Side-chain substitutions in a nanobody modelled against Marinomonas CheW

The target was the chemotaxis protein CheW from Marinomonas, possibly a single domain of it: SLLMEATPEQEPTLEVEQVVEPTPTPKVAKTDPLPWAKGRFECLLFYVGGLKMAVPLVELGGIFQSGEEKITSIFGQPDWFIGVANVGDFNLRTVDTARWVMPNHYQGELKEHFKFVIQLDRSNWGVACEKVAEAITLEPSQVKWRNDRSKRPWLAGTVIDHMCAILDVQGFIELLDDPQNGFKGSLK

The starting nanobody, numbered sequentially rather than by an antibody scheme, was: QVQLVESGGGSVQAGGSLRLSCAASGSTSSILSVGWFRQAPGKEREGVAALILIIGYTYYANSVKGRFTVSLDNAKNTVYLQMNSLKPEDTALYYCAAGKAAHFGRIPPSNYDYWGQGTQVTVSA

Predicted starting complex, target first:
């Protein structure tokens, strides 16, 4: 519903910007600290196939209500690609998130039951999820950070008290853009 | 399908306060965010504040930070903009807007699907 009980206003105010084409974010080595995690930061909590996940608000583009009915399928794409979500003026390449984050325990259920698409940064990628929850504020000391993210580039670490995985958004985008993972973009 | 009605505008001297209301009706369950915008004569409409309803997160334009506060009355389907320490530069037509998506980091008008008619705020020196 529109008026779900919401957490009161939060102290930090994000800047309001005019329409500006973003400069590409510099790549971060998989062994280097993430730039947004040097001090206190905020995350959105959400759920993928029963798994609790977190995404940093500074790398979150938007949250869209979208299910299977708003997806346009594209032939010849990998199993982790659901299709294109047409949400307002945006066309988001929608990812079956559970296939990446829980591949050994996943039977395809999210693909049929997701209700939200979370846009990764300002990219054309969105991750499907079943439920969004609240924003939380974390100190870096509350997270068990991955020292080397090479094996699971999407995973920044885990929140100790919430037992949830924090996304490395840029690492995930790199995975999704990598042609060796099967996605055929419009680079003709 | 969603109707938004602003109220609470008026004239006030610099340093004063006003509270704007945005009452929502219709298919409001699809709304993830509400934004407040303003447009002064001869200027482009600009975002003032946003409430991301689904997670209870608020943020503000730098020009109003610390002076304006967004709040929600869930029982009345009404979002408020409390404006304190008003300045002549705050004079504008104020709009509320509602979006079926929640966008972060920016409040451009193109991100919002439903708009109210606007309510005038005039701040005299």
């Amino acid at each position: 519903s529109l008026l779900m009980e919401a957490t009161p206003e939060q102290e930090p105010t994000l800047e309001v910007e005019q329409v500006v084409e973003p400069t590409p974010t510099p790549k971060v080595a998989k062994t280097d600290p993430l730039p947004w995690a040097k001090g206190r930061f905020e995350c959105l909590l959400f759920y993928v196939g029963g798994l609790k996940m977190a995404v940093p608000l500074v790398e979150l583009g938007g949250i869209f209500q979208s299910g299977e009915e708003k997806i346009t399928s594209i032939f010849g794409q990998p199993d982790w690609f659901i299709g294109v979500a047409n949400v307002g003026d945006f066309n988001l390449r929608t990812v079956d998130t559970a296939r990446w984050v829980m591949p050994n325990h996943y039977q395809g259920e999210l693909k049929e039951h997701f209700k939200f698409v979370i846009q990764l940064d300002r990219s054309n990628w969105g991750v499907a999820c079943e439920k969004v929850a609240e924003a939380i504020t974390l100190e870096p000391s509350q997270v068990k950070w991955r020292n080397d993210r090479s094996k699971r580039p999407w995973l920044a670490g885990t929140v100790i008290d919430h037992m949830c995985a924090i996304l490395d958004v840029q690492g995930f985008i790199e995975l999704l853009d990598d042609p060796q993972n099967g996605f055929k973009g419009s680079l003709k | 399908q969603v109707q938004l009605v602003e109220s609470g505008g008026g004239s006030v001297q610099a340093g004063g306060s006003l509270r704007l209301s945005c009452a929502a009706s219709g298919s409001t369950s699809s709304i993830l965010s509400v934004g407040w915008f303003r447009q002064a004569p001869g200027k482009e409409r600009e975002g003032v504040a946003a409430l991301i309803l689904i997670i209870g997160y608020t943020y503000y334009a730098n020009s109003v930070k610390g002076r304006f506060t967004v709040s929600l009355d869930n029982a009345k389907n009404t979002v408020y903009l409390q404006m304190n320490s008003l300045k002549p530069e705050d004079t504008a037509l104020y709009y509320c807007a509602a979006g079926k998506a929640a966008h972060f980091g920016r409040i451009p008008p193109s991100n919002y699907d439903y708009w109210g008619q606007g309510t005038q705020v005039t701040v005299s020196a």

All structures and binding effects were predicted by computation, and none was measured experimentally.

The first step changed the nanobody from T to H at position 28 in CDR1 and from G to R at position 105 in CDR3. T28 had no stable target contact, and G105 only grazed target R122. The pair was predicted to be beneficial and became the working design. H28 also lacked contacts, whereas R105 packed against target V58, hydrogen-bonded to its backbone and formed a salt bridge with D121. These gains may have outweighed the nearby positive charge of target R122 and the loss of a hydrogen bond to it from binder F104, although neither substitution was isolated.

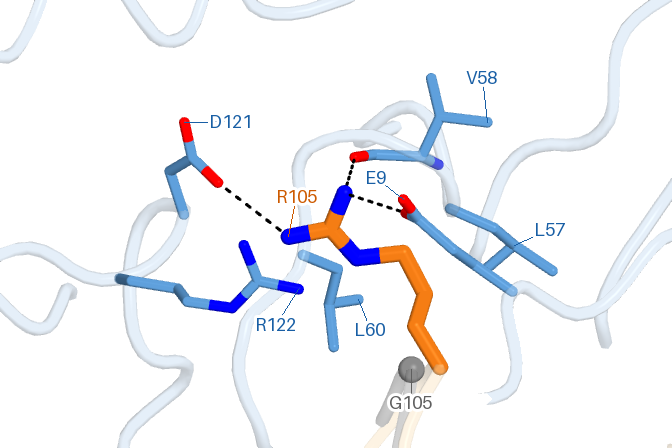
G to R at position 105 near target V58, D121 and R122, with the old binder overlaid on the new pose (old side chain gray, new orange, target blue). Only one of the repeated predictions is pictured each time, with dashes for its possible hydrogen bonds; the text goes by what most predictions agree on, which may be fewer bonds.

Step 2 combined L to F at position 32 in CDR1 with Y to F at position 59 in CDR2. L32 had packed against target I63 and F64, while Y59 had no persistent contact. The variant underperformed the working design in silico by a wide margin and was discarded. F32 additionally reached target Q65 and F116, and F59 made no lasting contact. The added packing did not explain the loss, though the ring may have nudged the nanobody into a poorer position.

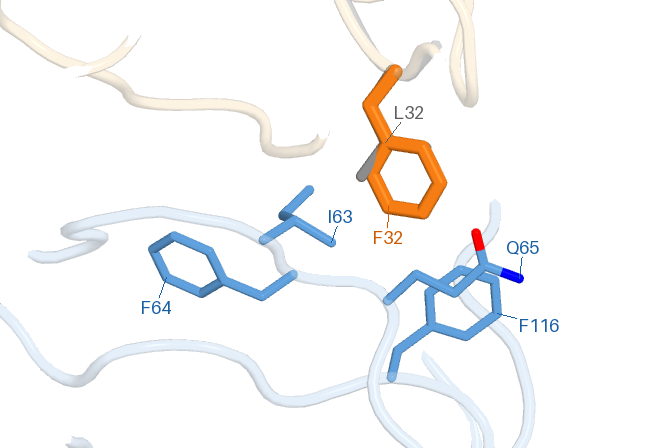
L to F at position 32, with target I63, F64, Q65 and F116.

Step 3 introduced I to M at position 54 in CDR2 and R to W at position 105. I54 had rested on target F116 and V132, and R105 had engaged V58 and D121. The combination was predicted to be deleterious and was dropped. In a different pose, M54 barely reached target V132 and A133, while W105 lay against G61 and R122 and hydrogen-bonded to the G61 backbone. Looser hydrophobic packing, the missing salt bridge or both could have been responsible.

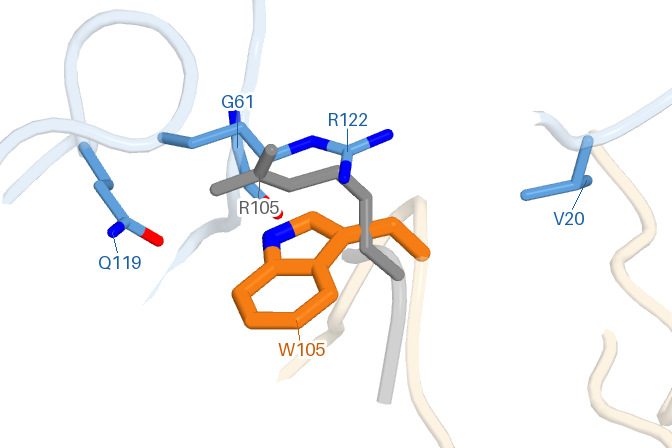
R to W at position 105 near target G61, Q119 and R122, with the old binder overlaid on the new pose.

Step 4 made a single substitution, L to R at position 32, replacing the leucine that sat on target I63 and F64. It was predicted to be strongly deleterious and was rejected. No reliable binding pose emerged. A long, charged side chain was probably ill suited to this nonpolar strand surface.

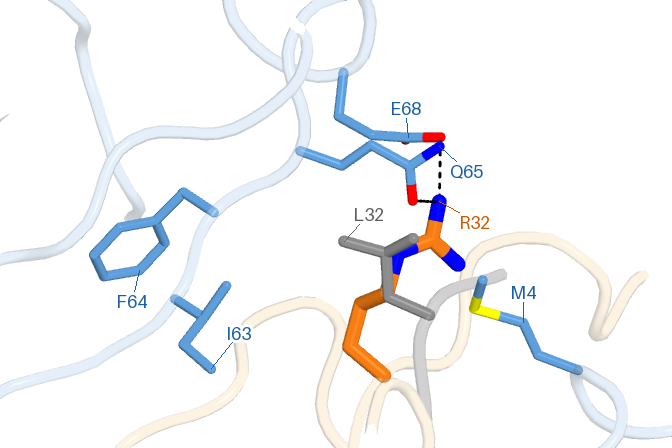
L to R at position 32, with target I63, F64, Q65 and E68.

In step 5, L to T at position 32 accompanied R to Y at position 106 in CDR3. L32 had contacted target I63 and F64, and R106 had packed against target R122 despite their like charges. This variant fell far short of the working design in silico and was set aside. T32 touched only target Q65, Y106 scarcely met R122, and binder S110 gained a hydrogen bond to target D89. Any relief of charge repulsion apparently failed to offset the lost packing.

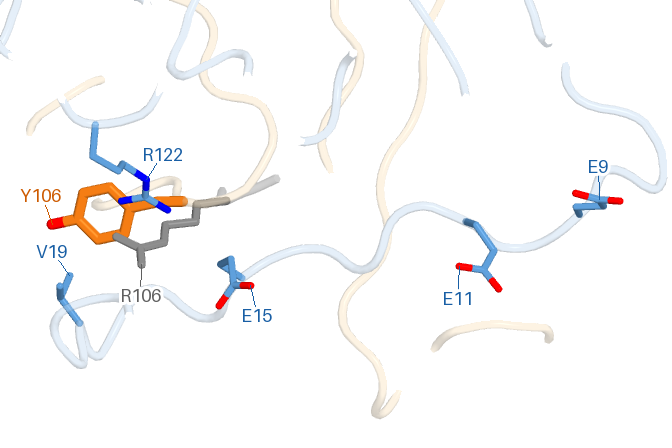
R to Y at position 106, with target E9, E11, E15 and R122.

Step 6 paired I to F at position 55 in CDR2 with R to F at position 105. I55 had packed against target L44 and A133, and R105 had held V58 and D121. The predicted effect was neutral, so the working design stood. F55 spread over target E42, C43, L44, L57, L60 and A135, and F105 met G61 and R122. Binder I54 moved from target F116 and V132 to L44 and E134, and binder Y57 lost its hydrogen bond to E42. Broader aromatic packing may have balanced the lost polar contacts.

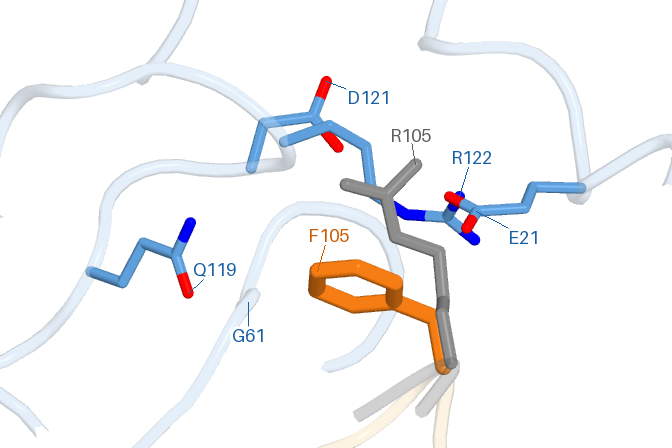
R to F at position 105 near target G61, D121 and R122, with the old binder overlaid on the new pose.

Step 7 made H to T at position 28 and H to R at position 103 in CDR3. H28 had no stable contact, whereas H103 lay on target F64 and F90. The variant underperformed in silico and was not retained. T28 stayed unengaged, and R103 kept both aromatic neighbours while adding a salt bridge to target D89. The contacts offered no clear explanation, but placing a charge against this largely nonpolar patch may have carried a cost.

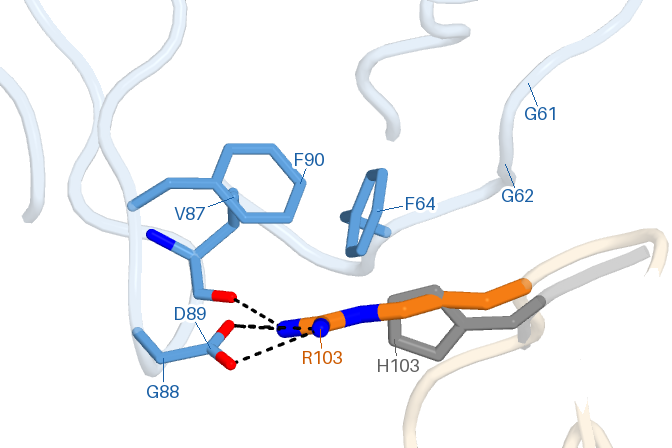
H to R at position 103, with target F64, V87, D89 and F90.

Step 8 tested H to W at position 103, again replacing the histidine on target F64 and F90. The variant outperformed the working design in silico and replaced it. W103 packed against target G62, V87, G88 and F90. As the pose adjusted, binder S30 gained a backbone hydrogen bond to target Q65 and packing with E68, and binder L32 reached Q65. The large, uncharged indole probably covered the nonpolar patch more fully, with the target glycines leaving it room.

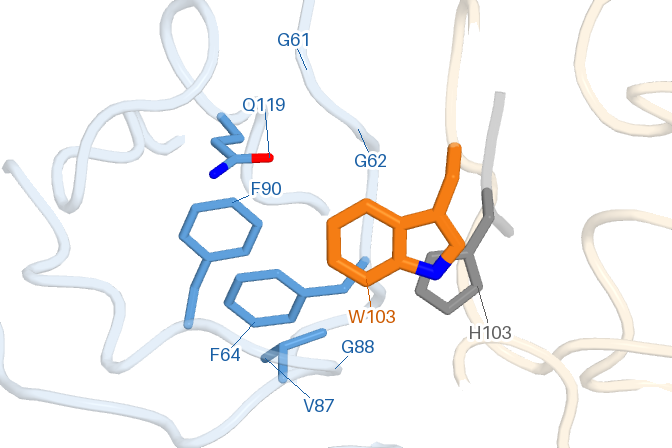
H to W at position 103, with target G62, F64, V87, G88 and F90.

Step 9 was I to L at position 54, where isoleucine had contacted target F116 and V132. The substitution was predicted to be neutral and was not carried forward. L54 kept both partners and added target I63, while binder Y57 and Y59 lost packing with target A135 and L14, respectively. The site seemed to accept either branched isomer.

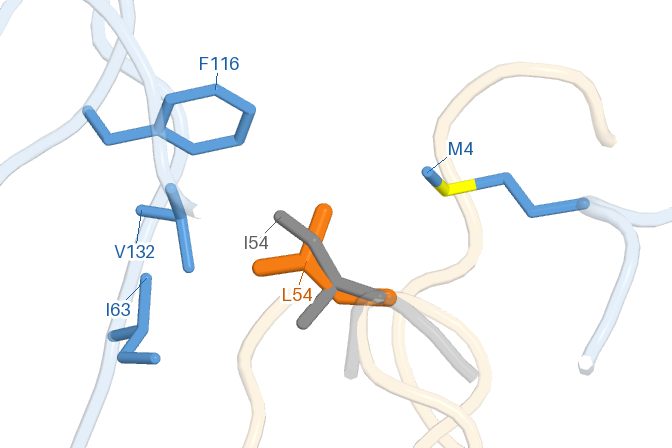
I to L at position 54, with target I63, F116 and V132.

Step 10 introduced G to A at position 56 in CDR2, where glycine had only brushed target M4. Performance in silico was essentially unchanged, and glycine was kept. A56 made no lasting contact, and binder Y59 lost target L14. The added methyl group apparently found nothing useful to pack against.

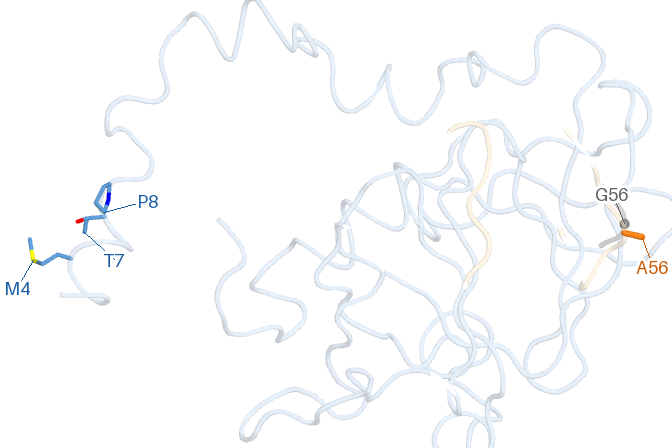
G to A at position 56, with target M4, T7 and P8.

Step 11 combined I to Y at position 52 in CDR2 with A to V at position 102 in CDR3. I52 had no steady contact, and A102 formed a backbone-to-backbone hydrogen bond with target I63. The pair was predicted to be beneficial and was adopted as the working design. Y52 remained unengaged, while V102 kept the hydrogen bond and also packed against I63. Binder W103 gained target F64 and binder R106 bonded to the target G61 backbone, though binder Y57 and Y59 lost some packing. A closer fit along the target strand was a plausible cause, but the substitutions were not separated.

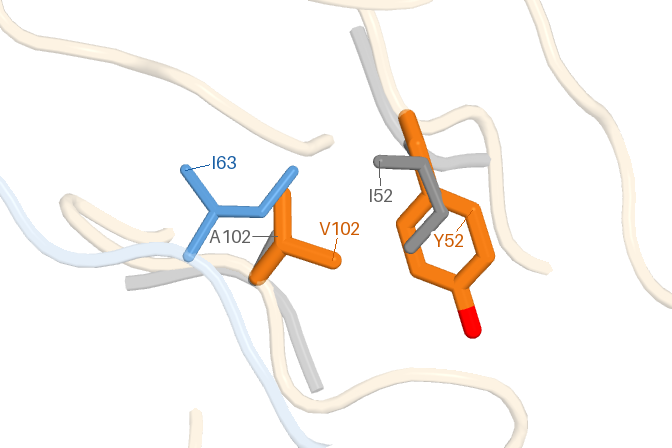
A to V at position 102 and I to Y at position 52, with target I63.

Step 12 joined H to T at position 28 with I to V at position 55. H28 had no stable partner, and I55 had packed against target L44. A large deleterious effect was predicted, and the variant was discarded. T28 made no stable contact, V55 barely reached target L44, and binder R106 lost its hydrogen bond to target G61. The shorter side chain may have given CDR2 too little support.

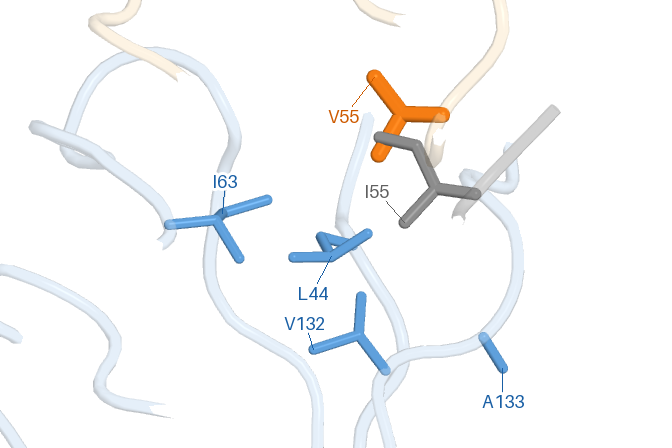
I to V at position 55, with target L44, I63, V132 and A133.

Step 13 applied H to T at position 28 alone, at a residue without steady target contacts. It proved neutral in silico, and histidine was retained. T28 was equally unengaged, suggesting that this position had contributed little to the outcomes of steps 1, 7 and 12.

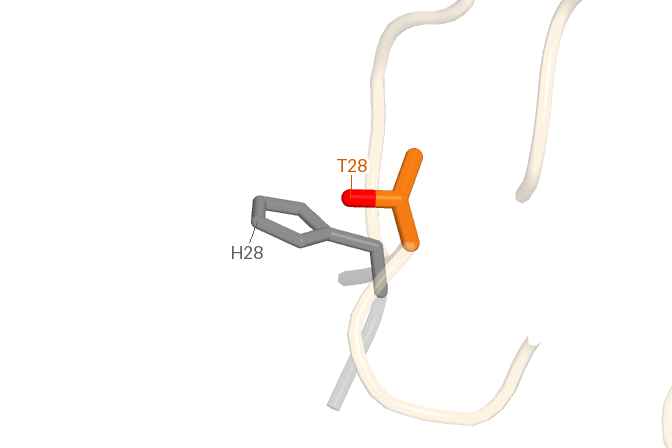
H to T at position 28, with no target residue near enough to be drawn.

Step 14 applied I to V at position 55 alone, shortening the side chain on target L44. The variant underperformed markedly in silico and was rejected, so this substitution was sufficient to explain step 12. V55 still contacted L44, but the pose moved. Binder R106 lost target G61 and R122, and binder F104 traded target L57 for G62 and I63. Removing one carbon in CDR2 thus appeared to unsettle CDR3.

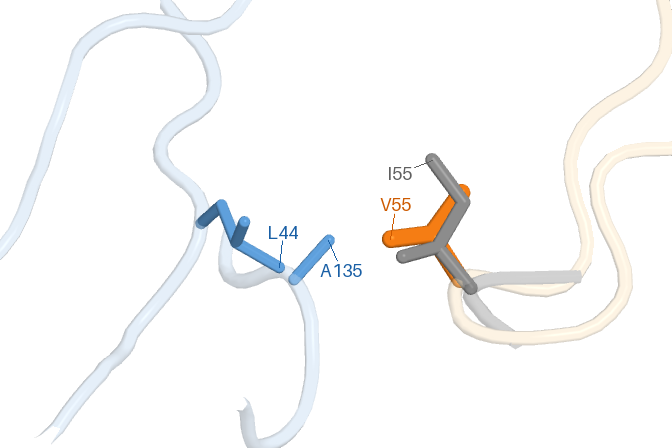
I to V at position 55 near target L44 and A135, with the old binder overlaid on the new pose.

Step 15 made I to L at position 54 and V to A at position 102. I54 had rested on target F116 and V132, and V102 had both packed against and hydrogen-bonded to target I63. The pair was predicted to be strongly deleterious and was dropped. L54 kept both contacts, but A102 retained only the backbone bond. Binder K100 lost its hydrogen bond to target Q65, W103 lost target F64, and F104 lost target L57. Because leucine had been neutral in step 9, albeit in an earlier design, removal of the valine was the likelier cause.

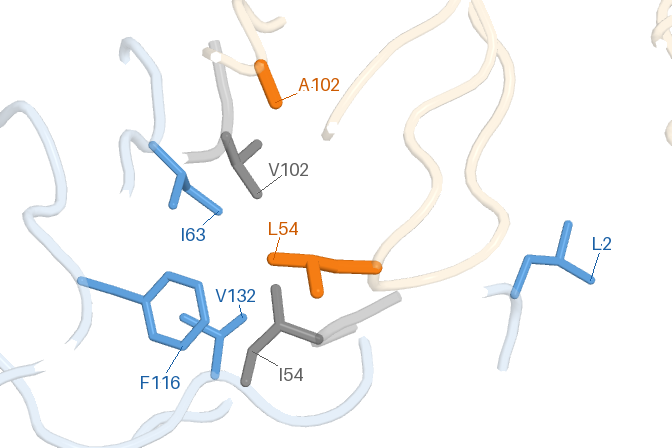
I to L at position 54 and V to A at position 102, with target I63, F116 and V132.

Step 16 combined I to L at position 54 with I to V at position 55, whose isoleucines had covered target F116, V132 and L44. In silico, the variant greatly underperformed the working design, which was kept. L54 held only target V132, V55 grazed L44 and A135, and binder R106 again lost its bond to target G61. Leucine evidently did not compensate for the shortened neighbour.

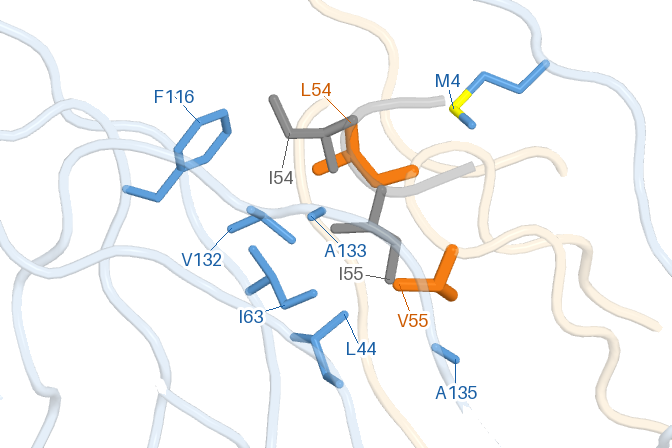
I to L at position 54 and I to V at position 55, with target L44, F116, V132 and A135.

The best design was that of step 11, which carried H28, Y52, V102, W103 and R105. It far outperformed the starting nanobody in silico, and its interface was predicted with confidence. Its sequence was: QVQLVESGGGSVQAGGSLRLSCAASGSHSSILSVGWFRQAPGKEREGVAALYLIIGYTYYANSVKGRFTVSLDNAKNTVYLQMNSLKPEDTALYYCAAGKAVWFRRIPPSNYDYWGQGTQVTVSA

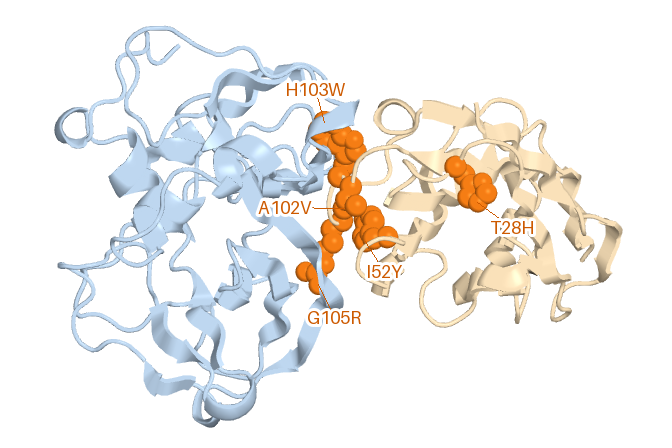
The final complex, with the target in pale blue, the nanobody in pale orange and side chains differing from the start as orange spheres.

Overall, the predictions favored a CDR3 that followed the target strand from G61 to Q65, with backbone hydrogen bonds from binder K100, V102 and F104. The favored side chains were valine at 102 against target I63 and a large, uncharged aromatic at 103 over target F64, V87, G88 and F90. Binder F104 covered target L57 and L60, K100 formed a salt bridge with target E68, and R106 bonded to the target G61 backbone. R105 arrived in a beneficial step but was not among the final contacts.

Outside CDR3, the predictions favored medium-sized aliphatic side chains: leucine at 32 near target Q65 and F116, isoleucine or leucine at 54 on F116 and V132, and isoleucine at 55 on L44. They argued most clearly against arginine at 32 and valine at 55. Phenylalanine or threonine at 32, methionine at 54, arginine at 103 and a return to alanine at 102 were also disfavored, though only in paired substitutions. Additional contacts alone did not ensure better predicted binding.